The target is an SRPBCC family protein from Halobellus: MREVALSEFVLARPPAVHRALSPSEMVAAEGTFEIADTREDEAGTAIVASAPGVTVLLRFQPRENGLAYTAAGEVGPFDHLETEVTVEPERNGSRVTMRSTVSLNLPVPFADRIAAWKRRGELRRALDELVDSVP

The starting binder is a minibinder of 66 residues: MSIEEKILKILLKILKKRIKKAEKEIEKSKKNDKDSDKLKKLKRALKRLKSIYNYLFHDYERRENQ

Predicted complex (target, then binder):
């Protein structure tokens, strides 16, 4: 199991950054999956995300100052995938942090290192898009 | 080529071999008992291996399209 984290200062107040966070835009910005289905209930948003030969179910949980999601069920490549985005005040703007924990649970050396490396690229793209989306 | 890209290529080769081995095991199991719990477990494991392979392989398609 491996953790990755990215952090960036954004010259926008936390409510503006928080309003720009959405589950569907996060998934799309990561750049691996397209959205096949979205469902909402009292617990949060569930997204079925897909790419050629891969389907994942992502369950988003509301957070007061961000968002979080996990991969759910036995569908998809992840033994474990958990992601959290936090938006906190910093000077006249915000500190946005994206953290993800991932495991493939393969009996193969470096498998989780490669999954973490791919997750870091996905989070970099999501963070860059979020930064570009706030005024 | 980065070290991660080299490791990824090795990992994809390992996964491809495991997928082929699992496919052969499933075909053998079908000849013995088409609806066994063993066959169901093998199919689930194969589906997961293919999922992992395809998730990791996606980066090559992205790079080639840029």
């Amino acid at each position: 199991m491996r953790e990755v984290a990215l952090s960036e200062f954004v010259l926008a107040r936390p409510p503006a950054v928080h309003r720009a966070l959405s589950p569907s835009e996060m998934v799309a910005a990561e750049g691996t999956f397209e959205i096949a289905d979205t469902r909402e209930d009292e617990a949060g948003t569930a997204i079925v995300a897909s790419a050629p030969g891969v389907t994942v179910l992502l369950r988003f949980q509301p957070r007061e100052n961000g968002l979080a999601y996990t991969a759910a069920g036995e569908v998809g490549p992840f033994d474990h995938l958990e992601t959290e985005v936090t938006v906190e005040p910093e000077r006249n703007g915000s500190r946005v942090t994206m953290r993800s924990t991932v495991s493939l649970n393969l009996p193969v050396p470096f498998a989780d290192r490669i999954a973490a490396w791919k997750r870091r690229g996905e989070l970099r793209r999501a963070l860059d898009e979020l930064v570009d989306s706030v005024p | 080529m980065s070290i991660e890209e080299k490791i990824l290529k090795i990992l994809l080769k390992i996964l491809k071999k495991r997928i082929k081995k699992a496919e052969k095991e499933i075909e053998k199991s079908k000849k013995n008992d088409k609806d066994s719990d063993k066959l169901k477990k093998l199919k689930r494991a194969l589906k997961r291996l293919k999922s992992i392979y395809n998730y990791l392989f996606h980066d090559y398609e992205r790079r080639e399209n840029q």

The site combines a target helix, bearing F110, R113, I114, W117 and K118, with loops around T32, G53, P77 and L106. The binder's first helix lies against the target's V108, F110, I114 and W117, while its second reaches across the loops to K118 and E122. All structures and binding outcomes here come from computer prediction, not from measurement. Each round makes a substitution in the parent, the best design so far, and is compared with it.

## Round 1: E27K

The binder's E27, in the first helix, has no steady contact with the target. What does reversing its charge do?

Prediction: The design ranks about level with the parent, which stays. K27 finds no partner either, probably being too far away to matter, and the binder's H58 loses its contact with target T32.

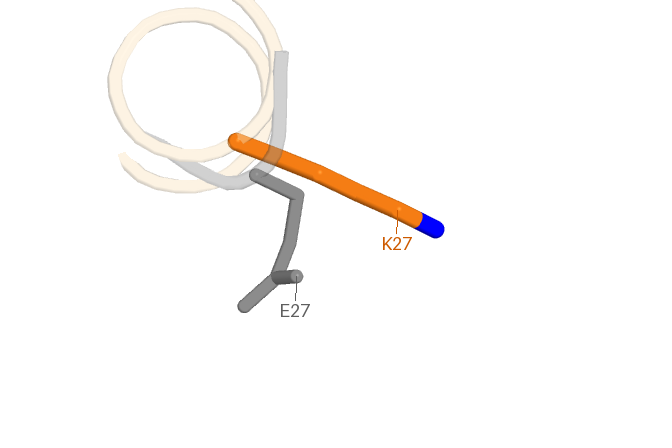
E27K, with no target residue near enough to draw; close-ups show the old side chain in gray, the new in orange and target residues in blue. The close-ups each come from a single predicted structure, whose polar contacts are dashed; only those that persist from model to model count as bonds in the text.

## Round 2: I7L

I7, in the binder's first helix, rests on the target's F110 and I114. Does it matter where this side chain branches?

Prediction: The leucine version is predicted to bind more tightly and becomes the parent. L7 keeps both contacts and adds target R113. The binder's I10 and L11 now meet F110 and its L15 meets L106, although H58 leaves target T32. Branching farther from the backbone may let the whole helix settle against this hydrophobic patch.

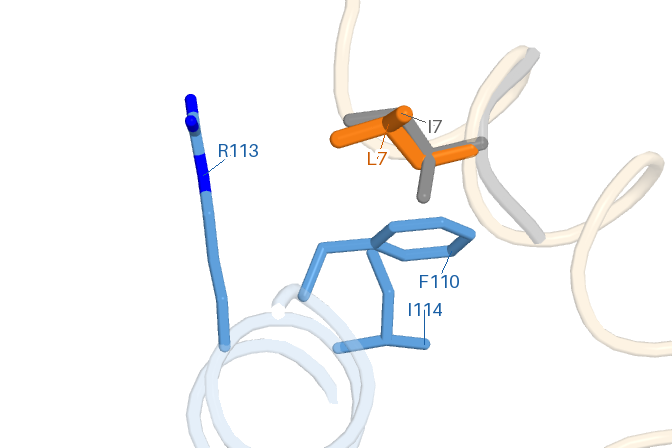
I7L with target F110, R113 and I114.

## Round 3: E4N

The binder's E4 forms a salt bridge with target R113 and lies against I114 and W117. What happens with a neutral amide here?

Prediction: The ranking hardly moves, and E4 stays. N4 hydrogen-bonds to R113 and keeps the packing, which may substitute adequately for the charge pair. Elsewhere, binder R44 loses its salt bridge to target E74.

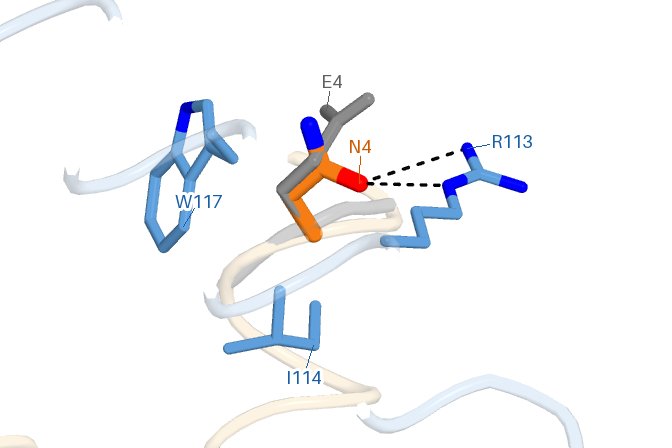
E4N with target R113, I114 and W117.

## Round 4: I3E

Near the binder's N-terminus, I3 only grazes target R113. How does an acid fare beside that arginine?

Prediction: It comes out even with the parent and is not kept. E3 makes a salt bridge with R113, but binder L7 loses contact with that same residue, so the two effects may cancel.

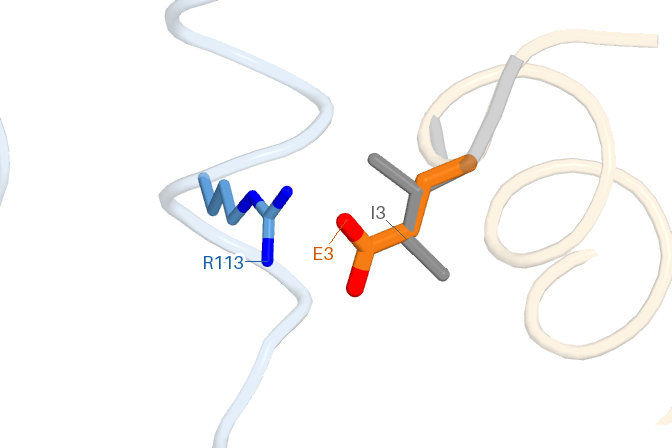
I3E with target R113.

## Round 5: Y55W

Y55, in the binder's second helix, contacts target T32, F33, P77, F78, K118 and E122, with hydrogen bonds to the last two. What does a larger ring do?

Prediction: There is no clear gain or loss, so tyrosine remains. W55 keeps both hydrogen bonds, trading packing on T32 and E122 for target V54, A115 and R119. The pocket appears to accommodate either aromatic ring.

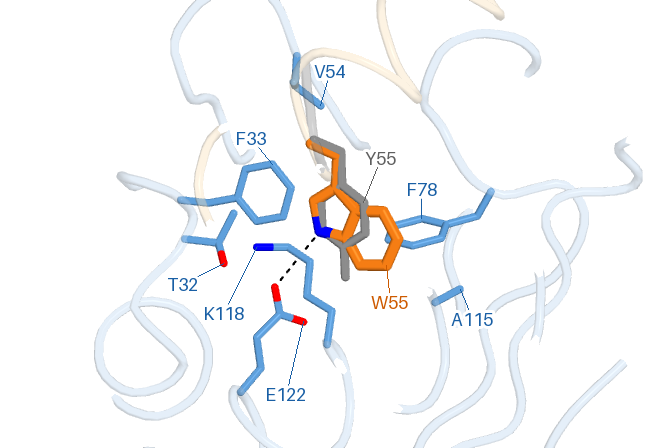
Y55W with target T32, F33, V54, F78, A115, K118 and E122.

## Round 6: R18L

In the parent, first-helix R18 just brushes target P107. Does a hydrophobic side chain change anything?

Prediction: Binding is expected to be much the same, and the parent stands. L18 makes no lasting contact, suggesting that this position lies beyond the useful hydrophobic surface.

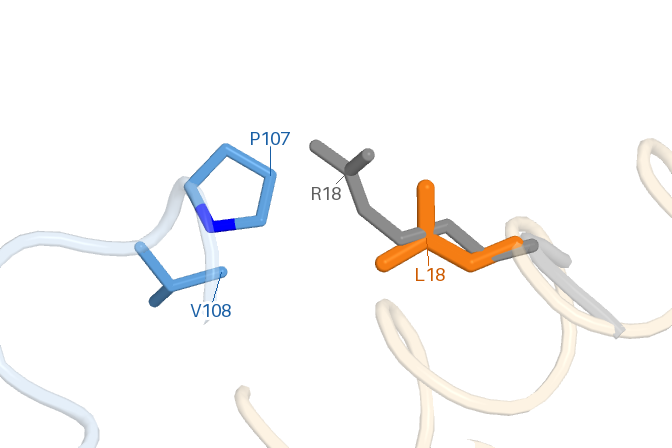
R18L with target P107 and V108.

## Round 7: R63L

Near the end of the binder's second helix, R63 leans on target W117. How does leucine compare?

Prediction: The two rank alike, and R63 is retained. L63 has no stable contact with the target, so the arginine's peripheral touch on W117 seems to contribute little.

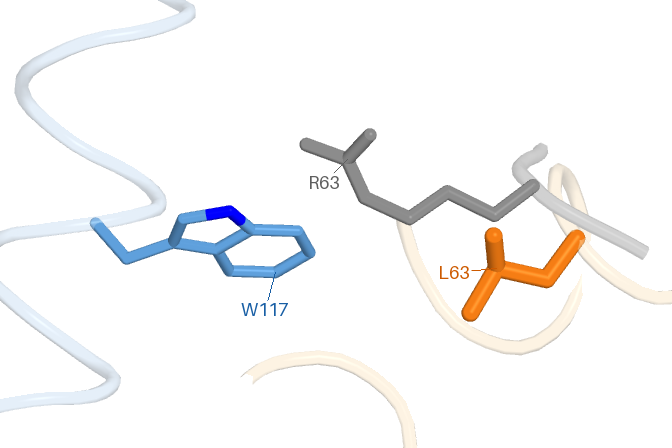
R63L with target W117.

## Round 8: E5I

The binder's E5 also lies against target W117, from the first helix. What if a nonpolar residue faces that ring?

Prediction: The model favors neither, leaving the parent unchanged. I5 packs against W117 too. The carbon portion of glutamate may already supply what this contact needs.

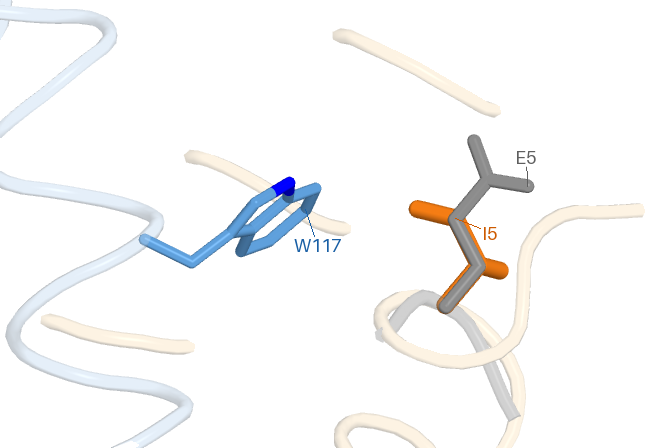
E5I with target W117.

## Round 9: L11K

L11, in the binder's first helix, sits among target V108, F110, A111 and I114. What does a long, charged side chain do here?

Prediction: The design is predicted to bind far more weakly, and L11 stays. K11 hydrogen-bonds to the backbone of target P109 but loses A111. Binder L56 gains contact with target L104, while the binder's E4, L7 and I10 lose theirs with I114, R113 and F110, respectively. Burying a charge among nonpolar groups is probably costly, and it appears to unsettle the neighboring packing.

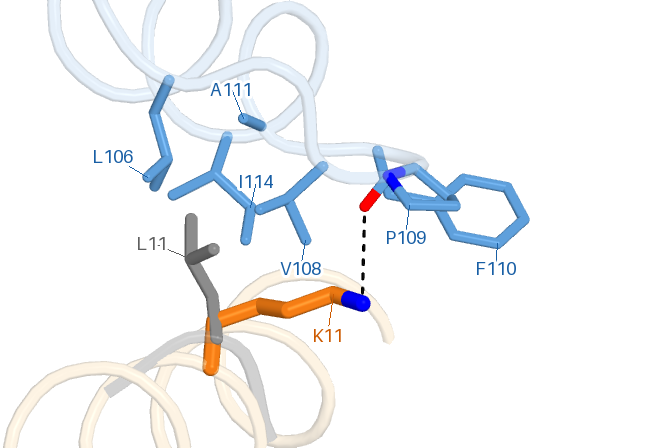
L11K with target L106, V108, P109, F110, A111 and I114.

## Round 10: S51N

From the binder's second helix, S51 touches the target loop at G76 and P77. What follows from a larger polar residue?

Prediction: The result is effectively a tie, so serine stays. N51 keeps both contacts, reaches target V54 and hydrogen-bonds to the backbone of target T55. The added contacts do not explain the lack of change.

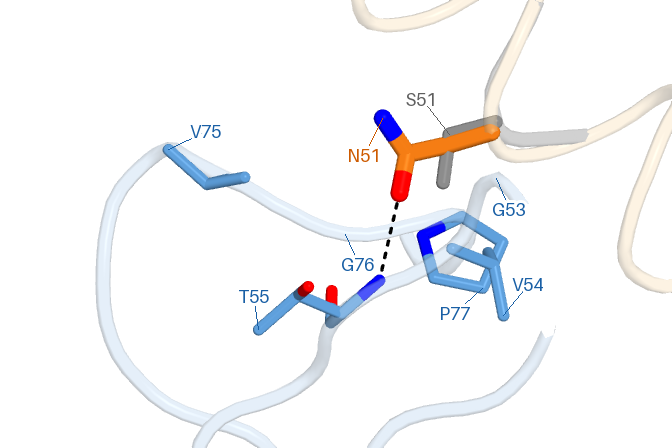
S51N with target G53, V54, T55, V75, G76 and P77.

## Round 11: D59E

D59, in the binder's second helix, packs against target K118 and forms a salt bridge with it. What difference does an extra methylene make?

Prediction: This design comes out ahead in the prediction and becomes the parent, now carrying I7L+D59E. E59 keeps the salt bridge and also reaches target W117. Binder H58 gains packing on target T32 and hydrogen bonds to K118 and the G31 backbone. Y55 gives up its backbone hydrogen bond to K118, and R44 its salt bridge to target E74. The longer acid may let this end of the helix seat better while still holding the lysine.

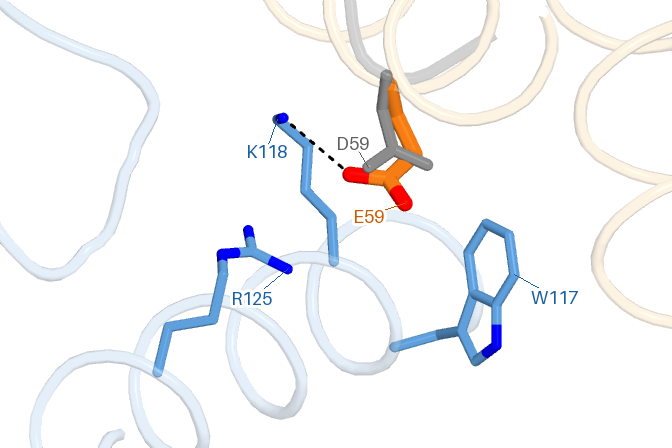
D59E with target W117, K118 and R125.

## Round 12: R62E

The binder's R62 lies against target R125, putting two positive charges close together. How does the opposite charge perform?

Prediction: Predicted binding is essentially unchanged, and R62 remains. E62 removes the like-charge pairing but forms no steady contact. Solvent may screen the charges at this edge of the site.

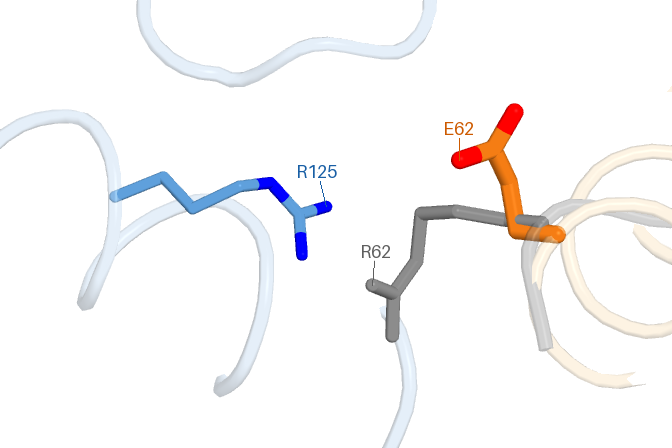
R62E with target R125.

## Round 13: R44K

Second-helix R44 now has only a marginal contact with target E74. Does lysine behave differently?

Prediction: It ranks alongside the parent and is not adopted. K44 packs against E74 and forms a salt bridge, but this probably exposed ion pair seems to be worth little.

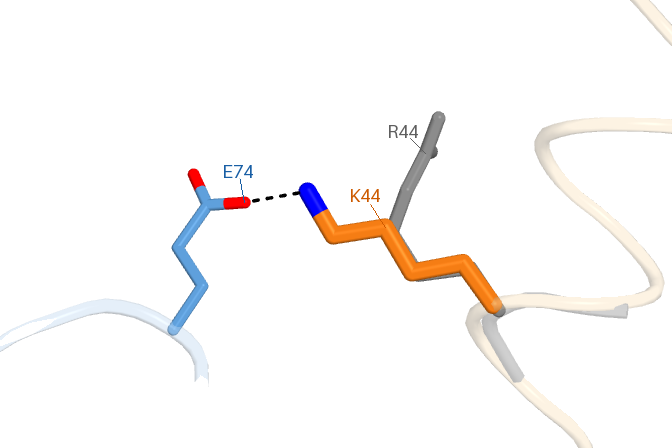
R44K with target E74.

## Round 14: N54S

The binder's N54 rests on target G53 and hydrogen-bonds to its backbone. What happens with a shorter polar group?

Prediction: The design is about as likely to bind, by the model, and N54 stays. S54 preserves both interactions and also touches target V54. Either side chain appears able to satisfy this backbone.

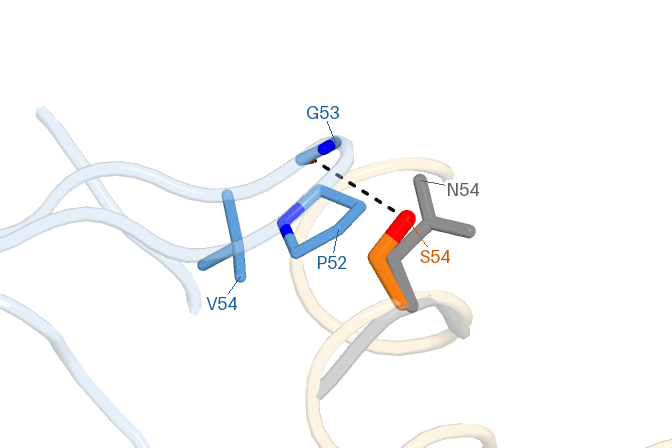
N54S with target P52, G53 and V54.

## Round 15: L56D

L56, in the binder's second helix, makes only glancing contact with target L104, I114 and K118. What does an acid do near that lysine?

Prediction: The design ranks lower, so leucine is kept. D56 still skims I114 and K118 but forms no salt bridge. Although binder R62 gains a hydrogen bond to the target's G31 backbone, L11, L15 and Y55 lose packing on target V108, L106 and E122, respectively. Leucine may support both helices from behind the interface, a role poorly suited to a short, charged residue with low helix propensity.

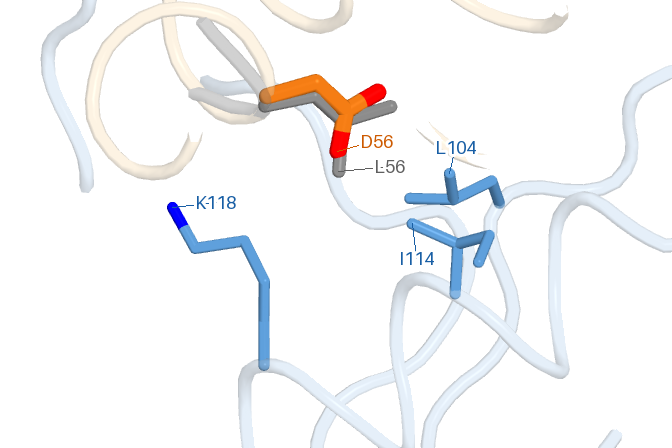
L56D with target L104, I114 and K118.

## Round 16: R48Q

The binder's R48 extends from the second helix to hydrogen-bond with the backbone of target L104. How does a shorter, neutral residue compare?

Prediction: Neither version pulls ahead, and the parent holds. Q48 loses the hydrogen bond and merely grazes target G76, suggesting that the bond is dispensable.

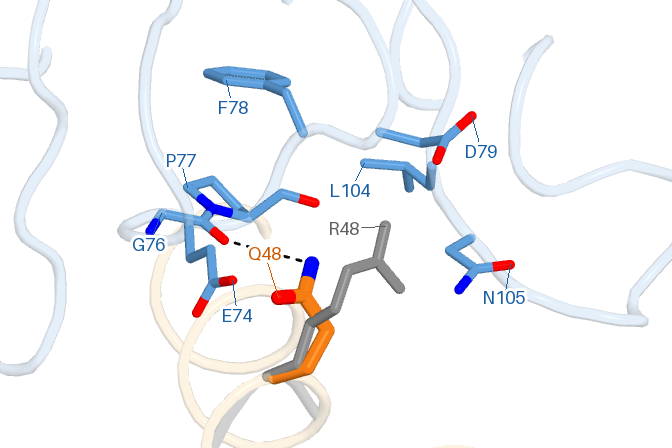
R48Q with target E74, G76, P77, F78, D79, L104 and N105.

## Round 17: I10F

First-helix I10 lies against target F110. What comes of pairing one aromatic ring with another?

Prediction: The ranking stays roughly where it was, and I10 is retained. F10 contacts F110 and nothing new, so the extra bulk apparently finds no further surface to cover.

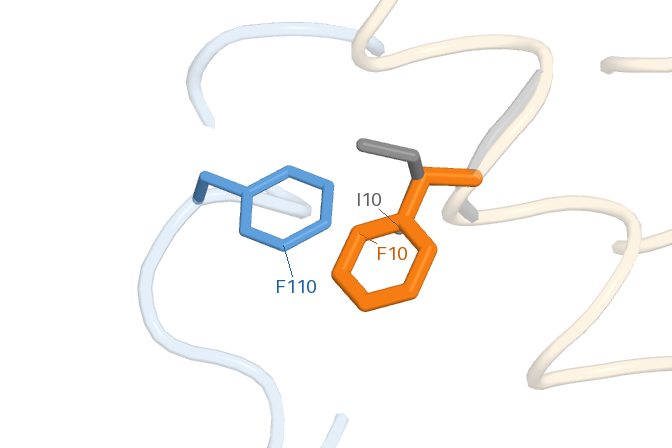
I10F with target F110.

## Round 18: R44Y

Binder R44 still barely reaches target E74. What does an aromatic side chain do here?

Prediction: No clear difference emerges, and the parent stays. Y44 packs against E74, and binder R48 gains a hydrogen bond to the backbone of target P77. As with lysine, closer contact at this rim position seems to count for little.

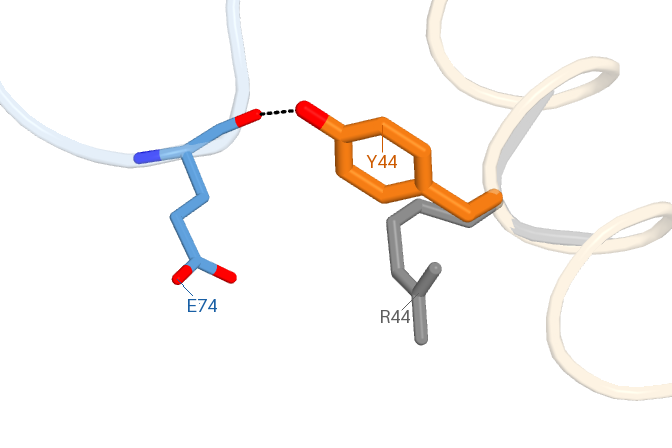
R44Y with target E74.

## The resulting design

The best design overall carries I7L+D59E: MSIEEKLLKILLKILKKRIKKAEKEIEKSKKNDKDSDKLKKLKRALKRLKSIYNYLFHEYERRENQ

It ranks far higher than the starting binder, and its interface is predicted with confidence.

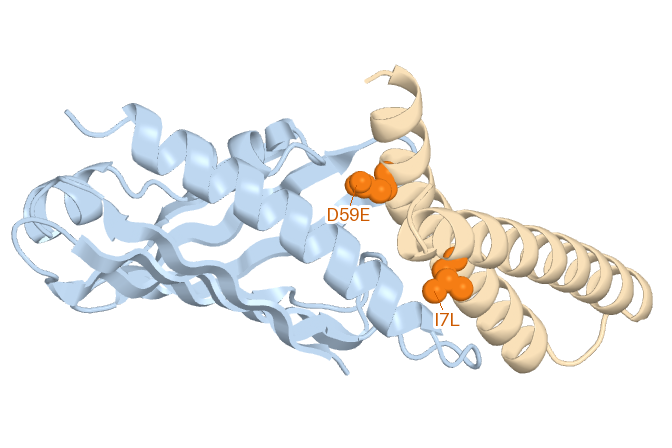
The whole final complex, with the target in pale blue, the binder in pale orange and the side chains changed by I7L+D59E as orange spheres.

## What does this target want from a binder?

The predictions favor a hydrophobic first-helix face, with binder L7, L8, I10, L11, I14 and L15 covering target L106, V108, F110, A111 and I114. Leucine is preferred to isoleucine at position 7, and leucine at 11 is strongly preferred to lysine.

On the second helix, they favor glutamate over aspartate at 59, long enough to pair with target K118 while touching W117. Tyrosine and tryptophan both suit position 55, against target F33, P77 and F78, and either asparagine or serine at 54 can bond to the target's G53 backbone.

The binder's rim is permissive: the substitutions tried at 3, 4, 5, 18, 44, 48, 62 and 63 leave predicted binding about the same, even when they add a salt bridge. What the predictions warn against is charge in place of the leucines at 11 and 56, even though L56 itself scarcely reaches the target.